Tuning a minibinder against Immunity protein 8

The target is Immunity protein 8 from Amycolatopsis, or possibly one domain of it: MKPKVRYFDAVDADLDDFSPEDPEDFWVPIQVIVGPADDAKAEELIQFTVCTPKALQAAVAREGFLMGRSLVIVDSADMVRIKEFITTEIEKIEAPTYAGVGVQLAWLGNFEFEDNAIS

Its binding site combines strands, carrying R6, Y7, D9, Q31, I33, L45 and Q47, with loops that include A10 to D14, A40, K41, E43, E112, F113, D115 and I118. Acidic side chains lie beside hydrophobic ones here.

The binder is a helical protein of 91 residues that starts as: HLTEEERELEKRRKRGVIAYNAYLVVRDWYLRNPGSEKAREAYERVKKLAKEGRSVSYDALMNLLEELKREPELRKRVKRLIKKLEKVEAE

A model of the two together, with the target as the first chain:
């Protein structure tokens, strides 16, 4: 069973017209809709953060430490290529069951309604 | 070519993502203001709406976004979501 990427969106950016003030310094959380390649009606939302090394360095300076899960580290503001990379990495996944696909997806990104803030 | 049903499914998908983005905006506000009853109530309302996913109605989502836009801390991010929602509906 294999996943299919269906849609990208972001809270704080327009991914169809992505023009950060500094193309070498951005930090953009994104949402990706994914579902079984053979069932167009089933889907789930997975989150990544697309960031540059410069933005990552600033984040580490503020936080001290980052676990680094769900980061897509890039050296370019070329959102077309960034989407292509994420799509390729997701659609490489294959497992005997879709639950197994889900396990591999969870290794790459964060599923929706993951409540990390408190506990 | 997309059928009319496929186009409608894509619109609903996009609305669901916008609802989830609203949830993220309000969650951030609530986490920064844990003593605020207003932020807590907004967080619970938007979470419930976002969990509807593709079933979320345009009217319910737009009404909530317009309400949230009144909050100074949320205004910029919510205005962006309103524009996205209007664009999706116009497609």
């Amino acid at each position: 069973m294999k996943p299919k990427v269906r849609y990208f969106d972001a809270v704080d950016a327009d991914l169809d017209d992505f023009s950060p003030e500094d193309p070498e310094d951005f930090w953009v959380p994104i949402q990706v809709i994914v579902g079984p390649a053979d069932d167009a009606k089933a889907e789930e939302l997975i989150q990544f953060t697309v960031c540059t090394p410069k933005a990552l360095q600033a984040a580490v300076a503020r936080e001290g430490f980052l676990m680094g899960r769900s980061l897509v580290i890039v050296d370019s503001a070329d959102m077309v290529r960034i989407k292509e990379f994420i799509t390729t990495e997701i659609e490489k996944i294959e497992a005997p069951t879709y639950a197994g696909v889900g396990v591999q997806l969870a290794w790459l990104g964060n599923f929706e309604f993951e409540d990390n803030a408190i506990s | 070519h997309l059928t009319e049903e496929e186009r409608e499914l894509e619109k609903r998908r996009k609305r669901g993502v916008i609802a989830y983005n609203a949830y993220l905006v309000v969650r951030d506000w609530y986490l920064r203001n844990p003593g605020s009853e207003k932020a807590r109530e907004a967080y619970e309302r938007v979470k419930k709406l976002a969990k509807e996913g593709r079933s979320v109605s345009y009217d319910a989502l737009m009404n909530l976004l317009e309400e949230l836009k009144r909050e100074p801390e949320l205004r910029k991010r919510v205005k962006r979501l309103i524009k996205k929602l209007e664009k999706v509906e116009a497609e």

All structures and binding outcomes here come from computation, and none has been measured. Mutations are always in the binder, and each mutant is built from and compared with the working design, the best one so far.

1. Y20 and L31 sit on helix 1, and R77 on helix 4. Y20 lies against the target's Q31, L45, Q47, E112 and F113, hydrogen bonding to Q47; L31 touches target I118, and R77 forms a salt bridge with target D12. So if we introduce Y20I+L31I+R77K, does predicted binding go down? Result: yes, it drops sharply, and no reliable complex emerges. Isoleucine lacks tyrosine's broad ring and hydroxyl, making Y20I the likeliest culprit, though it is not tested alone.

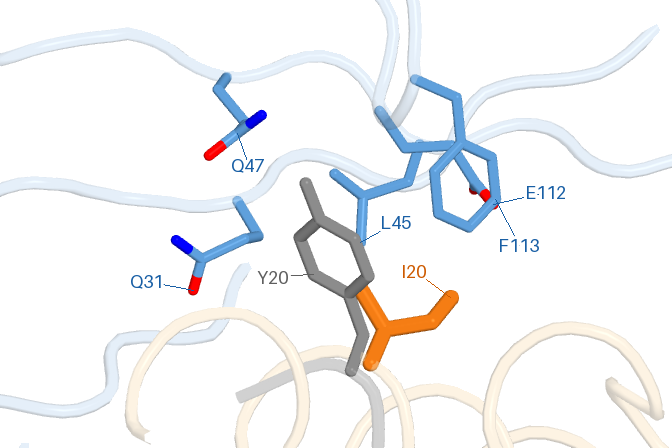
Y20I near target Q31, L45, Q47, E112 and F113, with the old side chain gray, the new one orange and target residues blue. Throughout, dashed lines are the polar contacts of just the one model drawn; the discussion ignores those that don't recur across predictions.

2. R54, in a binder loop, hydrogen bonds to the backbone of target K41 and forms a salt bridge with target E43. True or false: R54K strengthens predicted binding. Result: true, it improves, and K54 joins the working design. Lysine keeps the backbone bond and still touches E43, though without the salt bridge in this model. It preserves the positive charge, but the contacts do not explain the gain.

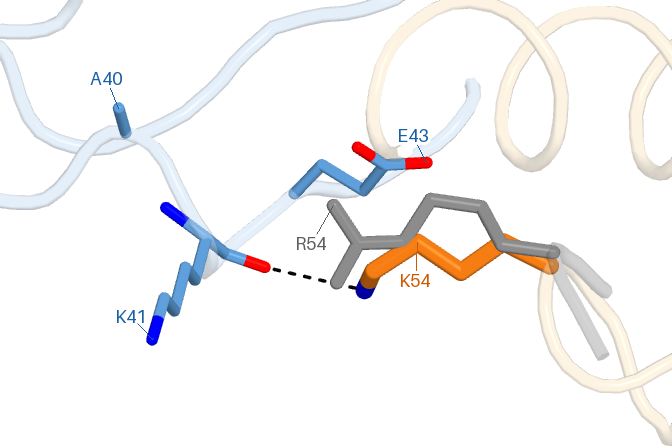
R54K beside target A40, K41 and E43.

3. K84, on helix 4, pairs with the target's D9 and hydrogen bonds to its A10 backbone. What is the predicted verdict on K84W? Result: very unfavorable, with much weaker binding and no dependable pose. A bulky, neutral ring probably cannot replace a slender positive side chain that serves both an acid and a backbone oxygen.

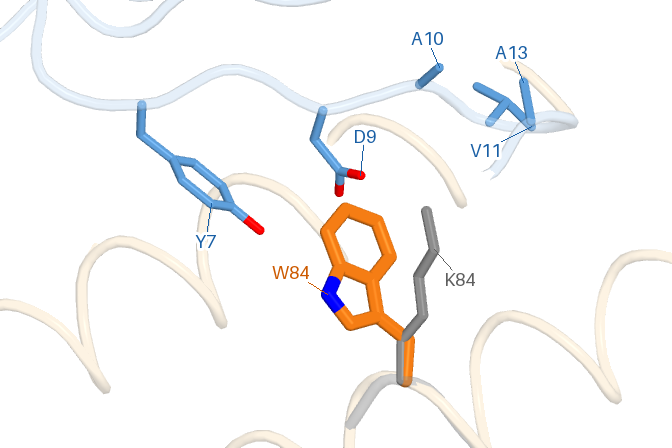
K84W laid onto the earlier pose, near target Y7, D9, A10, V11 and A13.

4. Y23, on helix 1, touches the target's F113 and hydrogen bonds to its N116, while K54 and K84 hold the contacts just described. Is Y23F+K54M+K84R modelled as a tighter or a looser binder than the working design? Result: far looser. F23 and M54 stay against the target but lose their hydrogen bonds, and R84 keeps target D9 but releases the A10 backbone. These polar losses may add up, though their shares cannot be separated.

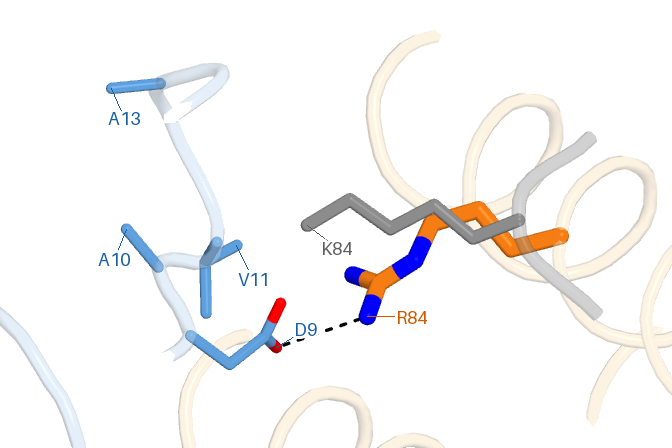
K84R beside target D9, A10, V11 and A13.

5. E10, on helix 1, makes no lasting contact with the target. What happens to predicted affinity with E10S? Result: it rises, and S10 is kept. Serine makes no steady contact either, but others shift: V17 reaches target L45, K84 adds a bond to the target's A13 backbone, and N21 switches its hydrogen bond from target D9 to Q31, while L24 leaves target V11. Removing a negative charge may help against this acidic target.

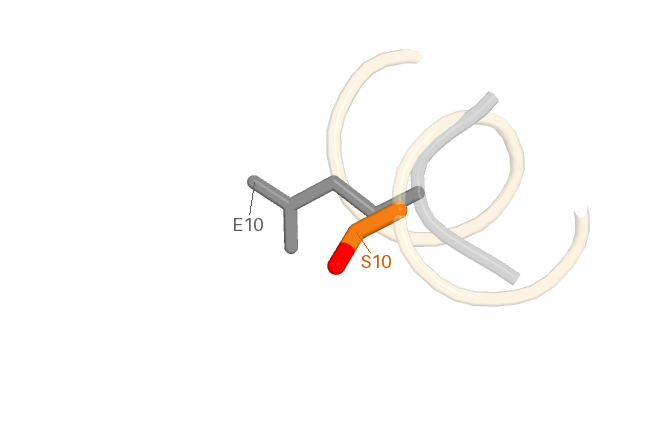
E10S, with no target residue close enough to draw.

6. On helix 1, R13 lies against the target's R6 and I33, bonds to its A40 backbone and pairs with E43; K14 touches target Y7, and R27 pairs with target D115. Y43, on helix 2, grazes target A117. Which better describes R13I+K14I+R27H+Y43W in the prediction: a stronger binder or a weaker one? Result: a much weaker one, with no credible complex. Losing the charges behind the salt bridges is a plausible cause, but no single mutation can be blamed.

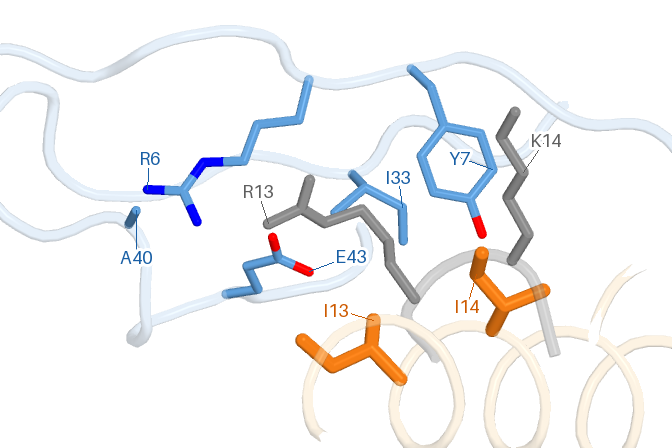
R13I and K14I near target R6, Y7, I33, A40 and E43.

7. In the working design, K54 bonds to the target's K41 backbone and now also forms a salt bridge with its E43. So if we introduce K54E, does predicted binding go down? Result: yes, steeply. E54 holds no steady contact, and R13 shifts from target R6 and I33 toward K41. Glutamate cannot donate the backbone hydrogen bond and is probably repelled by E43, whereas arginine and lysine both suit these partners.

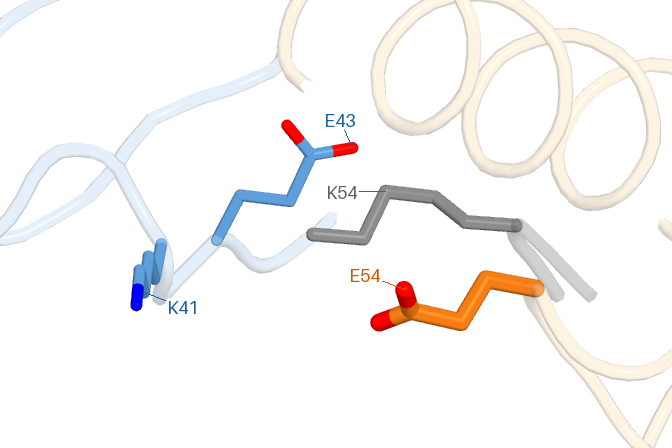
K54E beside target K41 and E43.

8. K14 rests on target Y7, and I18, also on helix 1, brushes target D9. Y20 bonds to the target's Q47 and F113 backbone, and K84 to its D9, A10 and A13. True or false: K14E+I18L+Y20E+K84R strengthens predicted binding. Result: false; it gets far weaker, and the binder finds no convincing pose. Y20E swaps a ring for an acid next to target E112, a likely penalty, although the other mutations may contribute.

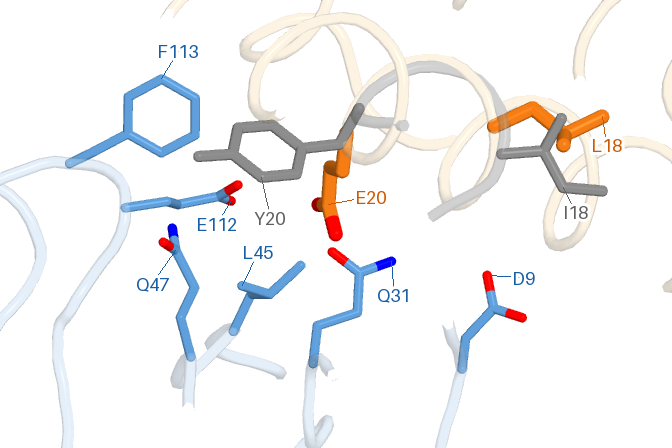
Y20E and I18L near target D9, Q31, L45, Q47, E112 and F113.

9. Y30, on helix 1, has no regular partner on the target. What is the predicted verdict on Y30L? Result: indifferent, with no real change, so the working design stands. L30 and L31 both settle against target I118, while V17 loses target L45 and R80 loses target A13. The gains and losses may cancel.

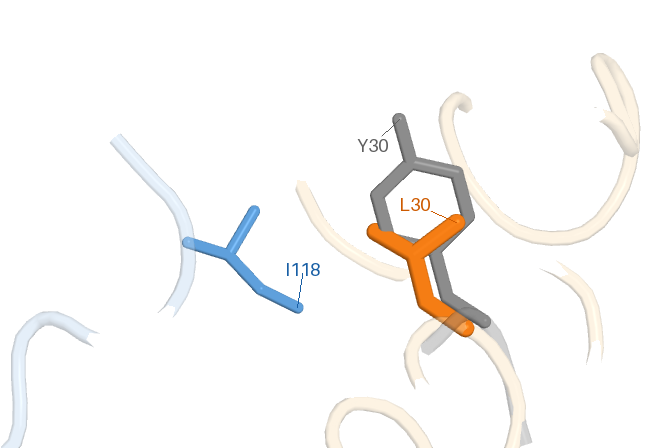
Y30L beside target I118.

10. K51, on helix 2, leans on the target's F113. Is K51E modelled as a tighter or a looser binder than the working design? Result: much looser. E51 leaves F113 and only skims target N116, and V17 loses target L45. In this background, the shorter, negative side chain seems less able to stay against the ring.

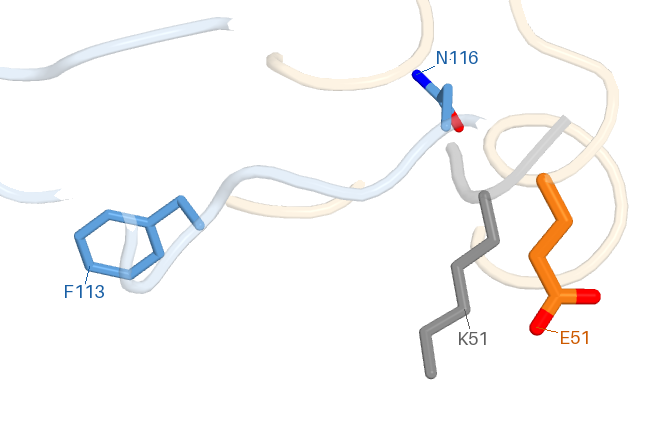
K51E near target F113 and N116.

11. Y43 grazes target A117; on helix 4, R80 lies against target D12 and A13, and K84 grips the nearby D9 and loop backbone. What happens to predicted affinity with Y43F+R80L+K84R? Result: it falls a long way. F43 and L80 lose steady contact, although R84 keeps lysine's bonds and adds the target's V11 backbone. Taking a positive charge away from the acidic loop may be costly, but that change is not isolated.

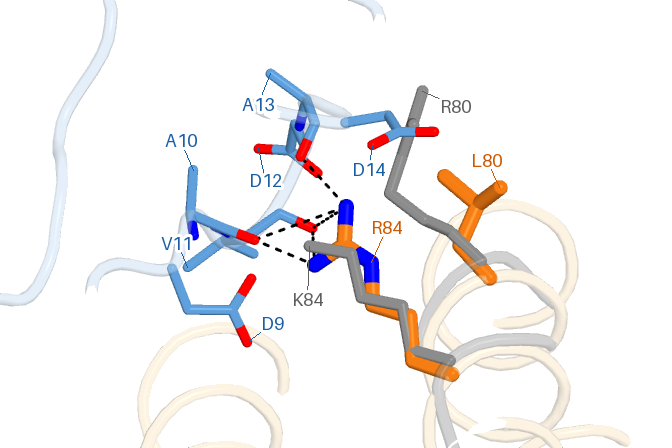
K84R and R80L near the target stretch from D9 to D14.

12. K51 touches target F113, while Y30, E52 on helix 2 and K83 on helix 4 make no steady contact. Which better describes Y30L+K51E+E52M+K83R in the prediction: a stronger binder or a weaker one? Result: a stronger one, and all four mutations carry forward. R83 and R80 form salt bridges with target D14, L30 and L31 meet target I118, and E51 now stays on F113; M52 makes no lasting contact. Alone, Y30L is neutral and K51E harmful, so context matters. The D14 bridges may help, as may removing the acid next to E51, but neither is tested separately.

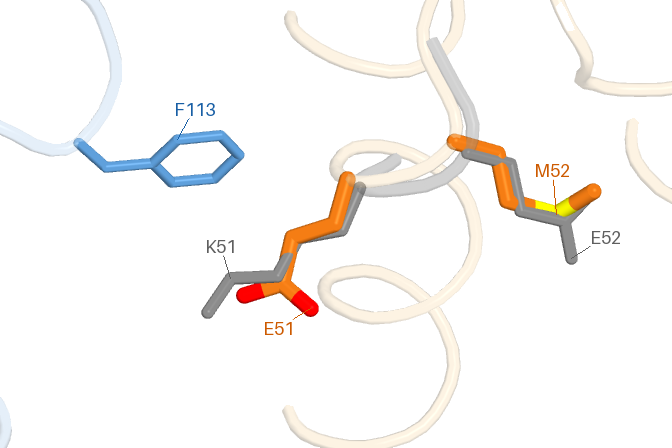
K51E and E52M near target F113.

13. On helix 1, I18 brushes target D9, and N21 touches target V11 and hydrogen bonds to target Q31. E89, on helix 4, has no steady partner. So if we introduce I18L+N21S+E89K, does predicted binding go down? Result: no, it goes up, and this becomes the working design. All three positions keep their contact patterns, and R27 gains target I118. Serine's smaller size or the more positive net charge might help, but the contacts offer little explanation.

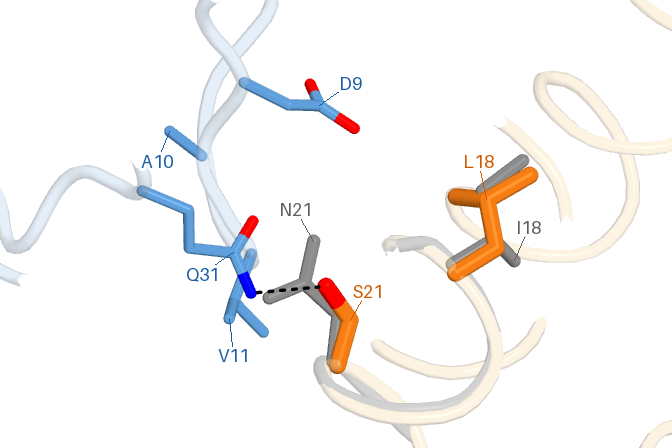
N21S and I18L near target D9, A10, V11 and Q31.

14. Y20 lies among the target's L45, Q47, E112 and F113, bonding to Q47 and the F113 backbone. True or false: Y20W strengthens predicted binding. Result: false; it gets weaker. W20 trades those hydrogen bonds for one to E112, while binder Y23 and A50 lose target F113 and L30 loses target I118. The larger ring probably pushes its neighbors off the surface, so being aromatic appears not to be enough.

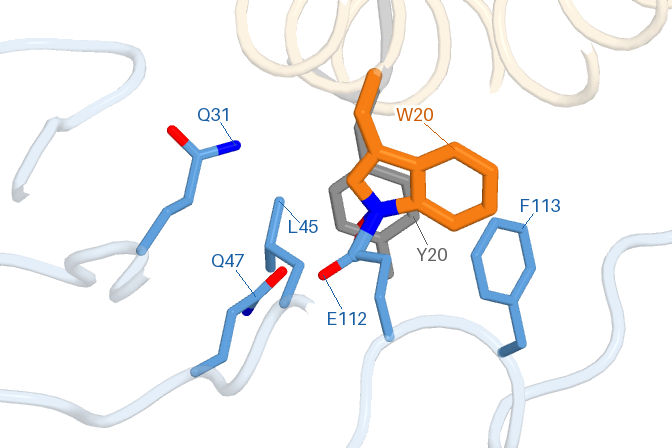
Y20W among target Q31, L45, Q47, E112 and F113.

15. L31 rests against the target's I118. What is the predicted verdict on L31V? Result: indifferent, and L31 stays. The shorter valine hardly reaches I118, which suggests this contact adds little, perhaps because other binder residues also cover it.

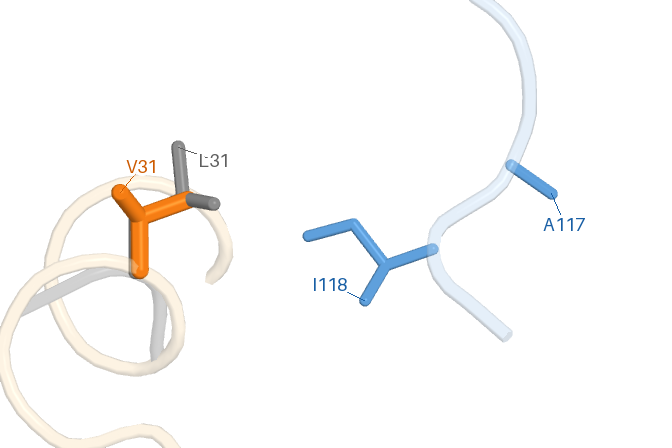
L31V near target A117 and I118.

16. K14 touches target Y7, S21 meets target V11 and Q31, E51 lies on target F113, and K84 binds target D9 and the loop after it. Is K14R+S21R+E51I+K84M modelled as a tighter or a looser binder than the working design? Result: far looser, with no trustworthy pose. Methionine cannot make K84's salt bridge, and arginine may crowd a spot filled by little serine, though neither is proven responsible.

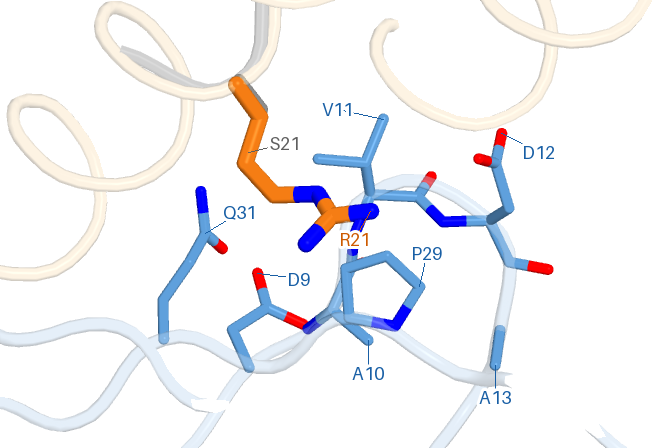
S21R laid onto the earlier pose, near target D9 to A13, P29 and Q31.

17. L9, on helix 1, touches the target's K41. What happens to predicted affinity with L9V? Result: it holds steady, and L9 is retained. Valine loses K41 and R13 loses its bond to target A40, while R13 gains target Y7 and R27 bonds to the target's D115 backbone. The L9 contact appears dispensable.

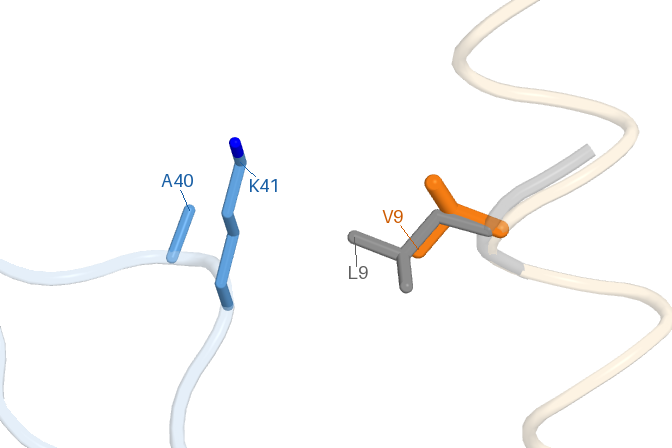
L9V near target A40 and K41.

The best design is mutant 13, which carries E10S+I18L+N21S+Y30L+K51E+E52M+R54K+K83R+E89K and is predicted to bind far better than the start: HLTEEERELSKRRKRGVLAYSAYLVVRDWLLRNPGSEKAREAYERVKKLAEMGKSVSYDALMNLLEELKREPELRKRVKRLIRKLEKVKAE

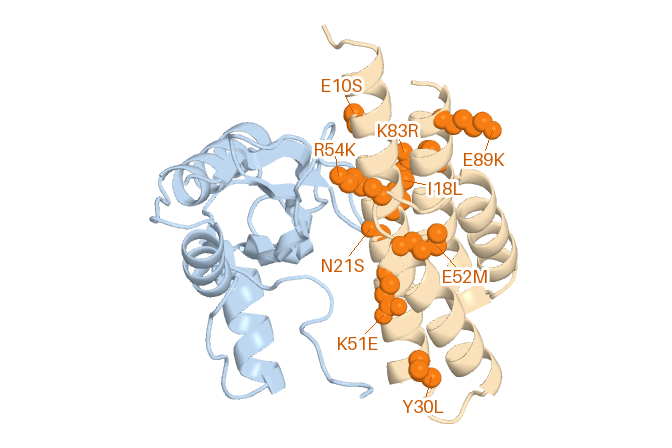
The final complex, with the target pale blue, the binder pale orange and side chains that differ from the start as orange spheres.

The predictions favor a binder that lays helix 1 across the target's strands and surrounds it with positive side chains. At the center, V17 covers target Y7, I33 and L45, and a small polar residue at 21 bonds to target Q31. Position 20 favors tyrosine, whose ring and hydroxyl suit target L45, Q47 and F113. Binder Y23, A50 and E51 also meet F113, while L30 and L31 lie on target I118, with some freedom at 30 and 31.

Around this center, the favored design pairs R13 and K54 with target E43, R27 with target D115, and helix 4 with the target's acidic stretch: K84 with D9, R77 with D12, and R80 and R83 with D14. The clearest single-mutation evidence supports lysine at both 54 and 84.

The predictions argue against an acid at 54, tryptophan at 20 or 84, and K51E on its own. Every mutant that replaces Y20 or K84 fares worse, though most carry other changes too. Positions without target contact also deserve attention, since removing the acid at 10 improves predicted binding by itself.